Target, a ParB N-terminal domain-containing protein from Bacillota (possibly a single domain of it): MLLNADIGGHQKVCSYSFVLAHEKDLLAHEQVDHGRVTELIAEITKDGVLKYPIIADKNSMVILDGHHRVRALTTLGCLFIPTYLVDYCDDNIIVTTWGDASEASRSGRKKLVEREPLREVTKDVVVMAALTGRLLPPKTSRHVWPWPYEERPVPINILKGLTSSITC

Starting design, an 81-residue minibinder: SEEELLEMLELAVKIAQVYFKRGWRVRGIEVNFRPEGRIVIEFAAERDGREVEVRIESRDGITLRFSSKESAEEFLRYLEE

Backbone model:
Amino acid sequence: MLLNADIGGHQKVCSYSFVLAHEKDLLAHEQVDHGRVTELIAEITKDGVLKYPIIADKNSMVILDGHHRVRALTTLGCLFIPTYLVDYCDDNIIVTTWGDASEASRSGRKKLVEREPLREVTKDVVVMAALTGRLLPPKTSRHVWPWPYEERPVPINILKGLTSSITC
Amino acid sequence: SEEELLEMLELAVKIAQVYFKRGWRVRGIEVNFRPEGRIVIEFAAERDGREVEVRIESRDGITLRFSSKESAEEFLRYLEE
Repeated sequence: MLLNADIGGHQKVCSYSFVLAHEKDLLAHEQVDHGRVTELIAEITKDGVLKYPIIADKNSMVILDGHHRVRALTTLGCLFIPTYLVDYCDDNIIVTTWGDASEASRSGRKKLVEREPLREVTKDVVVMAALTGRLLPPKTSRHVWPWPYEERPVPINILKGLTSSITC
Repeated sequence: SEEELLEMLELAVKIAQVYFKRGWRVRGIEVNFRPEGRIVIEFAAERDGREVEVRIESRDGITLRFSSKESAEEFLRYLEE
């Protein structure tokens, strides 16, 4: 367990740590919207940094938030992904679907209010999607964290491999 | 400081790439913020059942440590290639 991350604030519940995760160790649980990836590549390139680390489970390395950022960084030739590792077993981390925000954040279980819901999204569903490679559609899961999700900008030039030198 | 952190991260990634180039597996680079404002960055590289731990610390400057003298000498040879 990494108890080394101290993201900010005066009284901290240090339930996450900061790493540069190797891109091949991260497991997606959701499909990406390729249009969003393209837009994000342009934004990251203009900024020169990734402003917000992604969030992944320390035990399984499943991406909990940041699928589009990971795809954008790997497309840009980055080997390492700035990542907050969390313990997904922490009951204070809530998963739900889009459209159930206010009530889902408290119960962790909620009926989908969308036109044709397939099933309720739980942590087990998220992890199994990643482990089996049967990814959920984009914007299926939504996580709520018990701490502020803070910036930690990392220049993408630090994250890139040496093999990208021809184009830079 | 933030500048020091970024300098250390850059060094860590460059070292990790030297190992990648030689077929080692490199696990994620961990960042540990210690009391007194010190920063410790660590990662492990593995190949053929061998493991090398690399540690970068901010203490009176930036220092680099390997898990053994043999591993340090091996890394220096990699730089000469």

The site includes a target strand running through F18, V19 and L20, the nearby F80, and a stretch from R152 onward that is mostly loop. The binder pairs its first strand with the target strand and lays its first helix against L20, F80, P155 and I158. All structures and outcomes here are computed predictions, untested by experiment. Each step makes one mutation in the working design, the best so far, and is compared with it.

Is binding expected to be better after I29G, or not?

Prediction: Not. It's far worse. In the binder's first strand, I29 forms a backbone hydrogen bond with target L20 and packs against L20 and F80. With glycine, the binder has no reliable placement on the target. Removing the side chain probably empties a hydrophobic contact and loosens the strand. I29 stays.

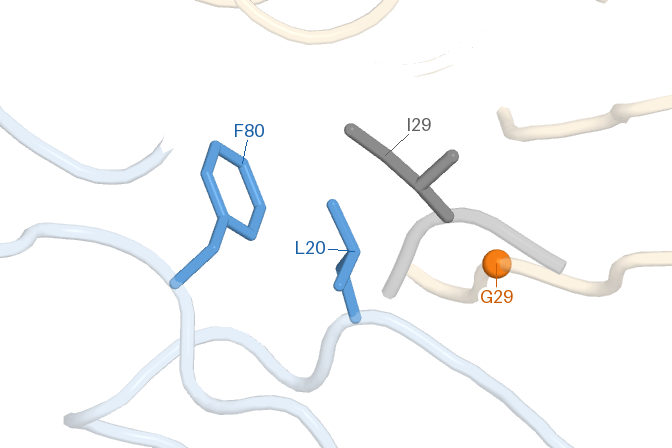
I29G laid onto the earlier design's pose, with the old side chain in gray, the new residue in orange and target L20 and F80 in blue. Throughout, dashed lines are the polar contacts of just the one model drawn; the discussion ignores those that don't recur across predictions.

Does the modelled binder bind the target better with L6W?

Prediction: Yes, better. L6, in the first helix, rests on target P155 and I158. Tryptophan keeps both, reaches P153 and hydrogen-bonds to its backbone. The pose shifts, with binder L9 now meeting target V154 and binder F33 meeting F18. The indole plausibly suits this spot because it offers a broad face for prolines and an NH for a backbone carbonyl. W6 joins the working design.

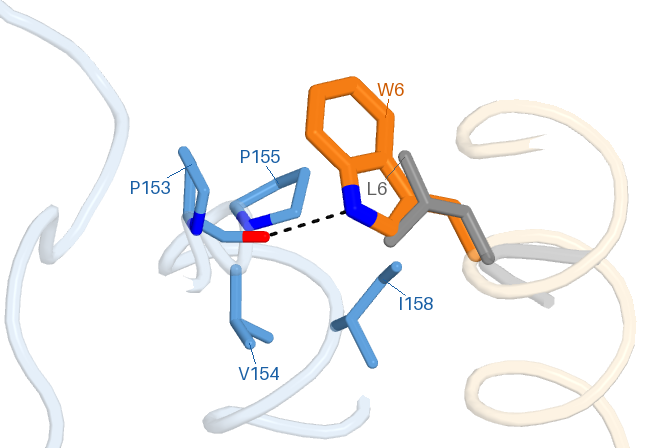
L6W beside target P153, V154, P155 and I158.

Is E2D predicted to be favourable or unfavourable for binding?

Prediction: Neither; it looks neutral. E2, at the start of the first helix, only grazes target P153, and the shorter aspartate makes no lasting contact. Binder Q17 also loses target L79, at no evident cost. The negative charge is preserved, which may be what counts here. The working design keeps E2.

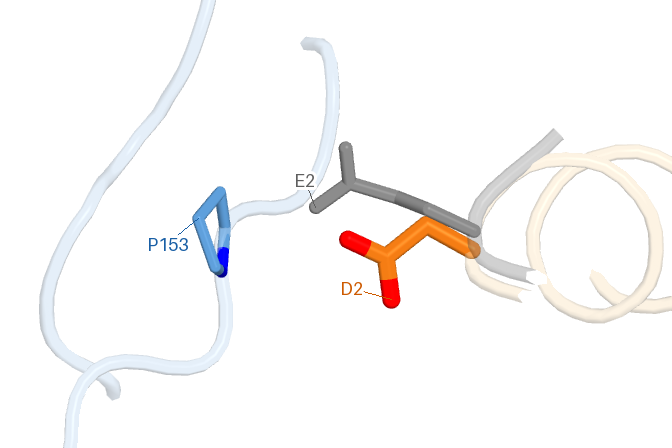
E2D near target P153.

How does computed binding shift, if at all, with I29V?

Prediction: It shifts downward. Valine retains the strand's backbone hydrogen bond to target L20 but gives up isoleucine's packing on L20 and F80, and binder Q17 loses target L79. Although valine suits strands well, being one carbon smaller apparently leaves it short of this hydrophobic patch. I29 is retained.

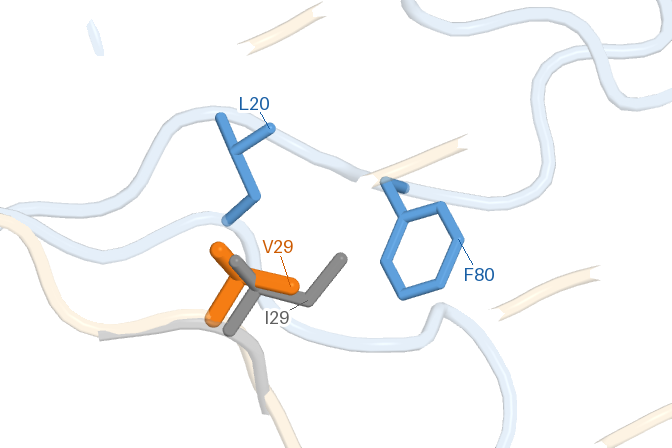
I29V with target L20 and F80.

What is the predicted verdict on K14R for binding the target?

Prediction: Neutral; binding is about flat. From the first helix, K14 lies against target T163, S165 and I166, hydrogen-bonding to T163 and the backbone of S165. Arginine merely brushes S164. Since losing these contacts costs so little, they probably contribute little. K14 remains.

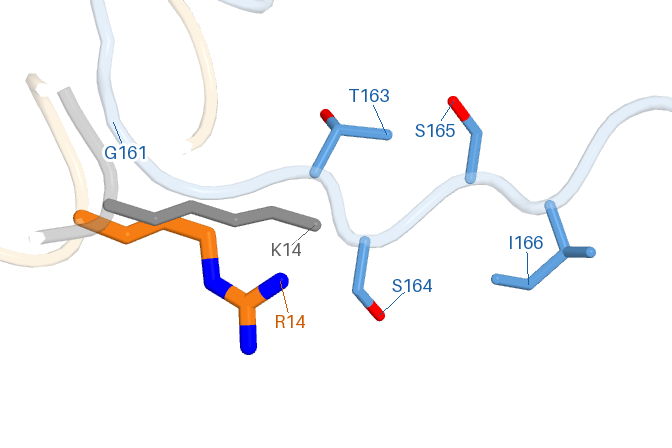
K14R alongside target G161, T163, S164, S165 and I166.

Is predicted binding better after E2A, or not?

Prediction: Not. It's much worse. Alanine has no stable contact with the target, but glutamate hardly reaches target P153 itself, so the contacts do not explain the drop. Given that aspartate is tolerated, the charge may matter, perhaps by stabilizing the helix's N-terminal end. E2 stays.

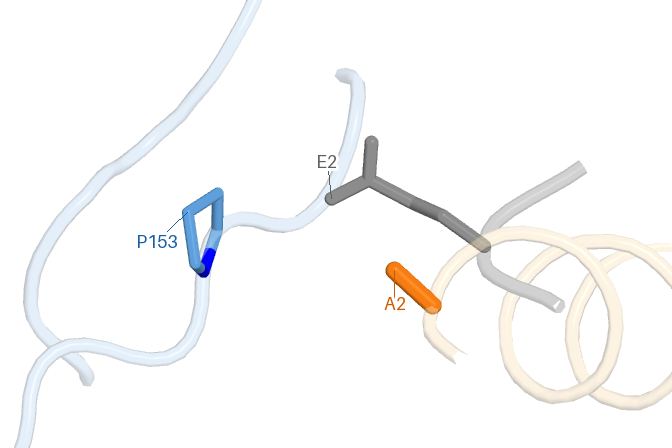
E2A near target P153.

Is the binder expected to bind better with I15F?

Prediction: No, about the same. I15, in the first helix, makes only glancing contact with target I166, and phenylalanine finds no consistent partner on the target. The larger ring seems to have nothing to cover here. The working design keeps I15.

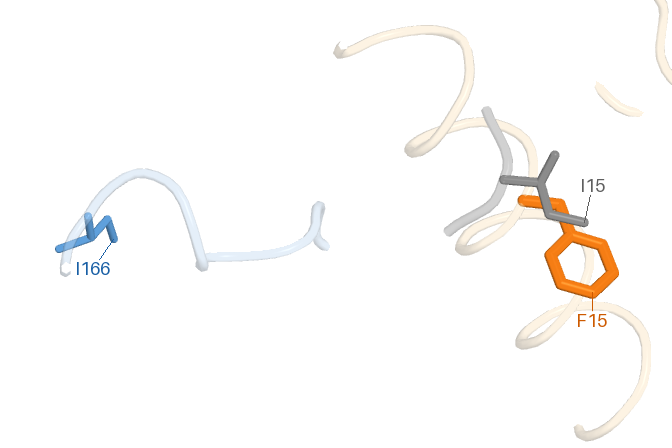
I15F near target I166.

Does I29E come out as favourable or unfavourable for modelled binding?

Prediction: Strongly unfavourable. Where isoleucine pairs with target L20 and nestles against L20 and F80, glutamate leaves the binder without a dependable pose. A carboxylate would be costly to bury between these nonpolar side chains. With glycine and valine also faring worse, the position appears to need a sizeable hydrophobic residue. I29 is kept.

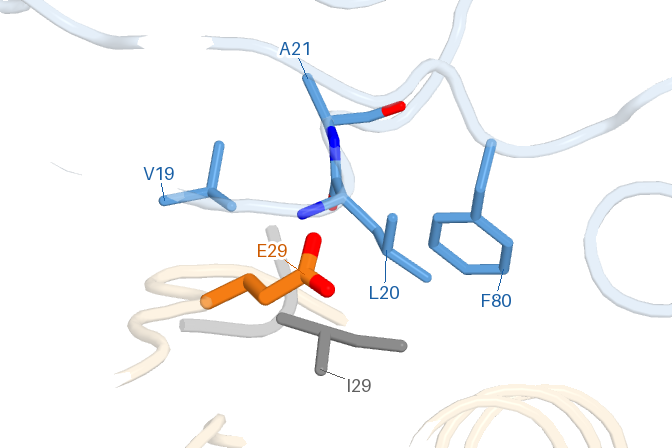
I29E laid onto the earlier design's pose, with target V19, L20, A21 and F80.

Which way, if any, does predicted binding shift with I15L?

Prediction: It doesn't shift appreciably. Leucine has the same size and nonpolar character as isoleucine, with different branching. The faint touch on target I166 disappears and nothing steady replaces it, as would fit a helix position at the fringe of the interface. I15 remains.

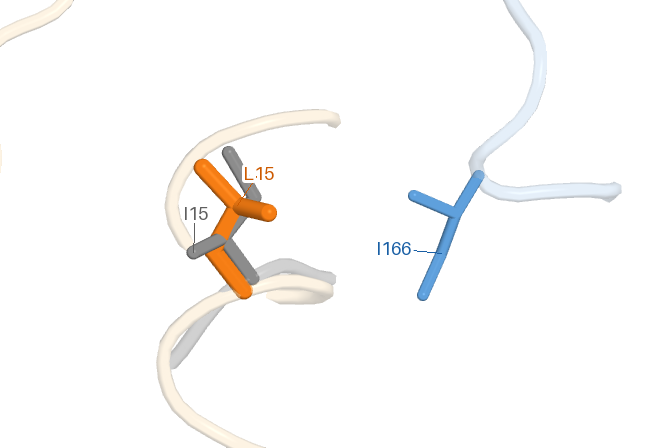
I15L near target I166.

What verdict does E2Y get for computed binding?

Prediction: Unfavourable; binding goes down. Tyrosine does not turn glutamate's marginal contact with target P153 into a lasting one. Binder Q17 loses target L79, but that also happens harmlessly with E2D, so the contacts offer no clear cause. Both uncharged replacements fare worse, which again suggests a role for the acid. E2 is retained.

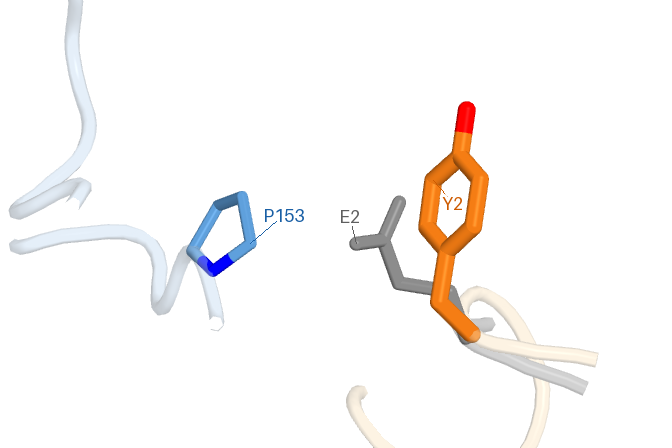
E2Y near target P153.

Is modelled binding better after F33Y, or not?

Prediction: Not. It's far worse. F33, in the first strand, packs against target F18 and R152. Tyrosine hydrogen-bonds to R152 but loses that packing. Binder L9 also parts from target V154, and binder F20 from F80. Accommodating the hydroxyl may displace the ring and disturb the wider fit, at a cost the new bond cannot repay. F33 stays.

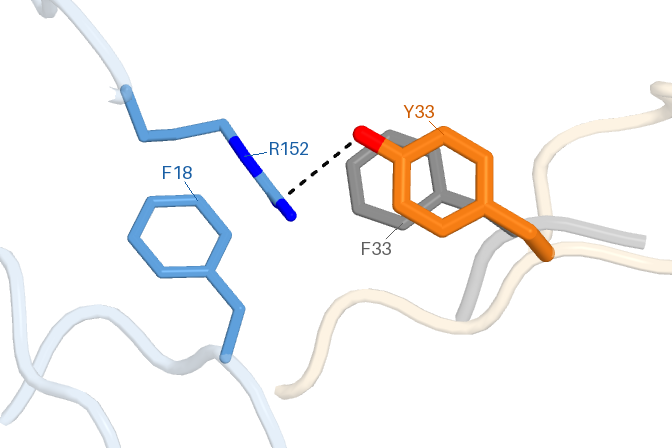
F33Y with target F18 and R152.

Is the binder predicted to hold the target better with I15V?

Prediction: No, about the same. The smaller valine skims target I166 just as isoleucine does. The binder's own L79 gains contact with I166, without a clear benefit. Position 15 seems indifferent to the shape of these hydrophobic side chains. I15 is kept.

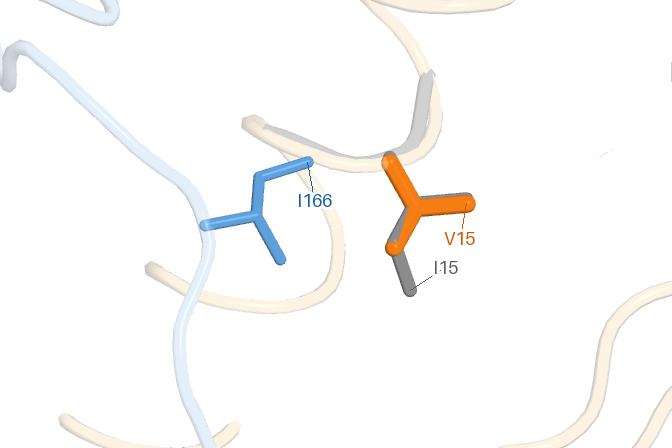
I15V near target I166.

Is G28Y expected to be favourable or unfavourable for binding?

Prediction: Favourable. G28, in the first strand, scarcely meets target L20 and A21. Tyrosine packs against V19, A21, M61 and L85. Binder R27 gains contact with target D25, while binder I29 loses its packing on L20. The gain likely comes from the ring covering a nonpolar patch that glycine leaves bare, and tyrosine also suits a strand better. Y28 joins W6 in the working design.

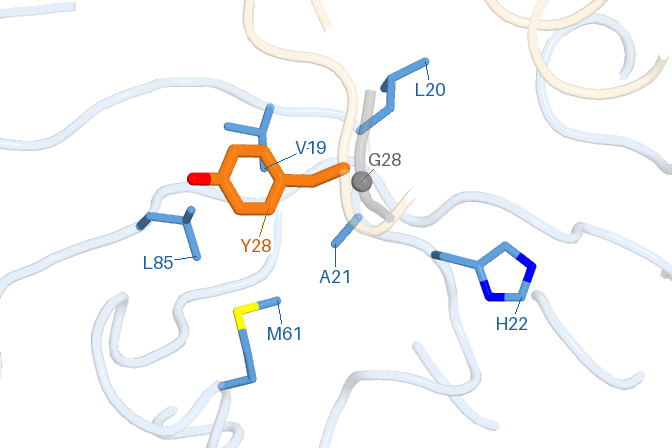
G28Y among target V19, L20, A21, H22, M61 and L85.

How, if at all, does modelled binding shift with K14Q?

Prediction: It doesn't shift to speak of. In the current working design, K14 only grazes target S165. The uncharged glutamine rests against I166 instead. Together with K14R, this suggests that neither the charge nor the exact contacts at this helix position matter much. K14 remains.

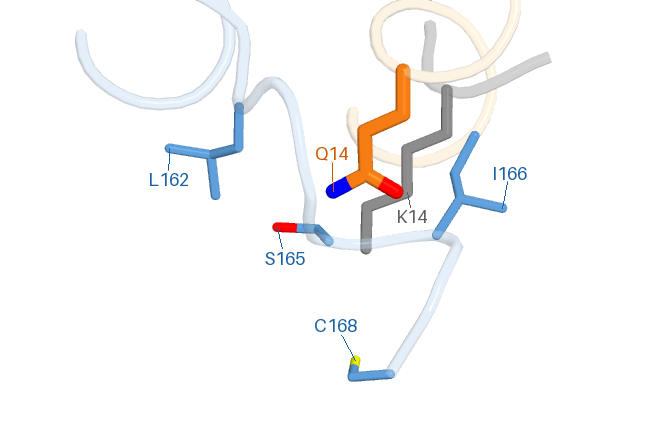
K14Q alongside target L162, S165, I166 and C168.

What verdict do the predictions give L9M for binding?

Prediction: Neutral; binding is roughly flat. L9, in the first helix, packs against target L20 and V154. The longer, flexible methionine adds F18 and I158, and binder I29 regains its packing on L20. However, binder W6 loses I158, and binder R27 loses both its backbone hydrogen bond with target H22 and its contact with D25. The gains and losses appear to cancel, so L9 stays.

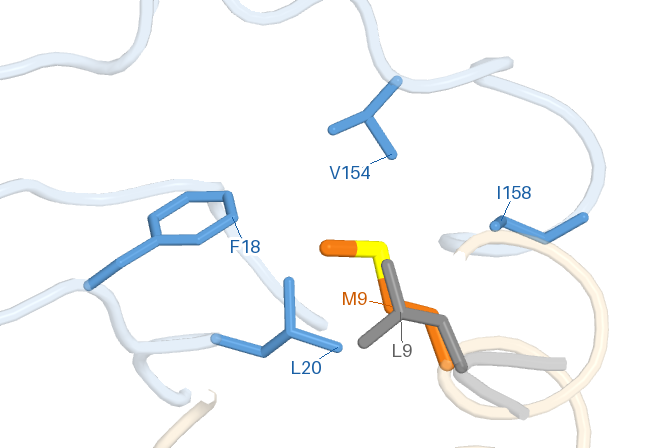
L9M with target F18, L20, V154 and I158.

Is computed binding better after W6D, or not?

Prediction: Not. It's worse. Aspartate still touches target P155 and I158 but loses tryptophan's packing on P153 and the hydrogen bond to its backbone. A small, charged side chain probably covers this nonpolar surface poorly, and a carboxylate cannot donate that bond. W6 is retained.

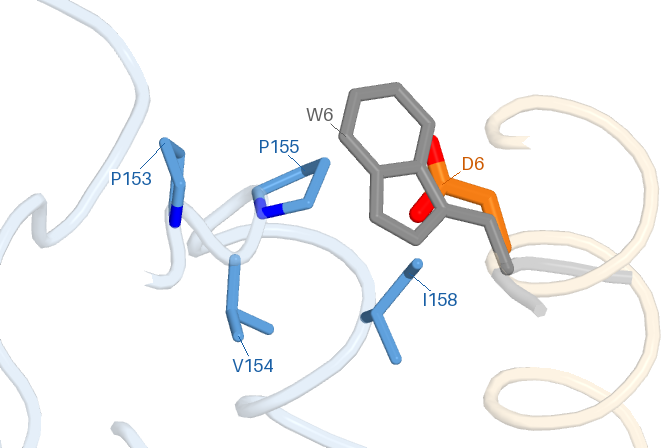
W6D beside target P153, V154, P155 and I158.

The best design overall carries L6W and G28Y. It is predicted to bind far better than the start, with a confidently modelled interface.

Final design: SEEELWEMLELAVKIAQVYFKRGWRVRYIEVNFRPEGRIVIEFAAERDGREVEVRIESRDGITLRFSSKESAEEFLRYLEE

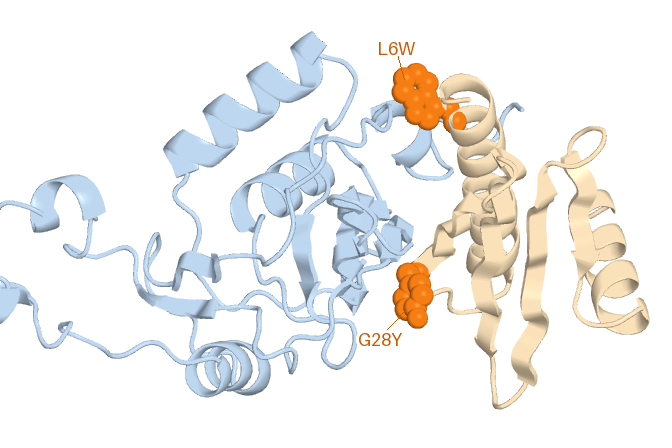
The whole final complex, with the target in pale blue, the binder in pale orange and the side chains that differ from the start as orange spheres.

The predictions favour a binder that pairs with the target's strand, through backbone hydrogen bonds from binder R27, I29 and V31 to target H22, L20 and F18, and surrounds that pairing with hydrophobic packing. Along the binder's strand, they favour tyrosine at 28 for the patch of target V19, A21, M61 and L85, isoleucine at 29 for F80, and phenylalanine at 33 beside R152 and, in the final model, M1. In the helix, they favour tryptophan at 6 for target P153, P155 and I158, with leucine or methionine at 9 for L20 and V154. Binder V13, A16 and F20 also cover target F80, though they are not varied here.

The predictions disfavour a smaller or charged residue at 29, a hydroxyl on the ring at 33, aspartate at 6, and removing the acid at 2, despite its minimal contact. Positions 14 and 15 tolerate every substitution tried, and extra contacts alone do not guarantee better predicted binding.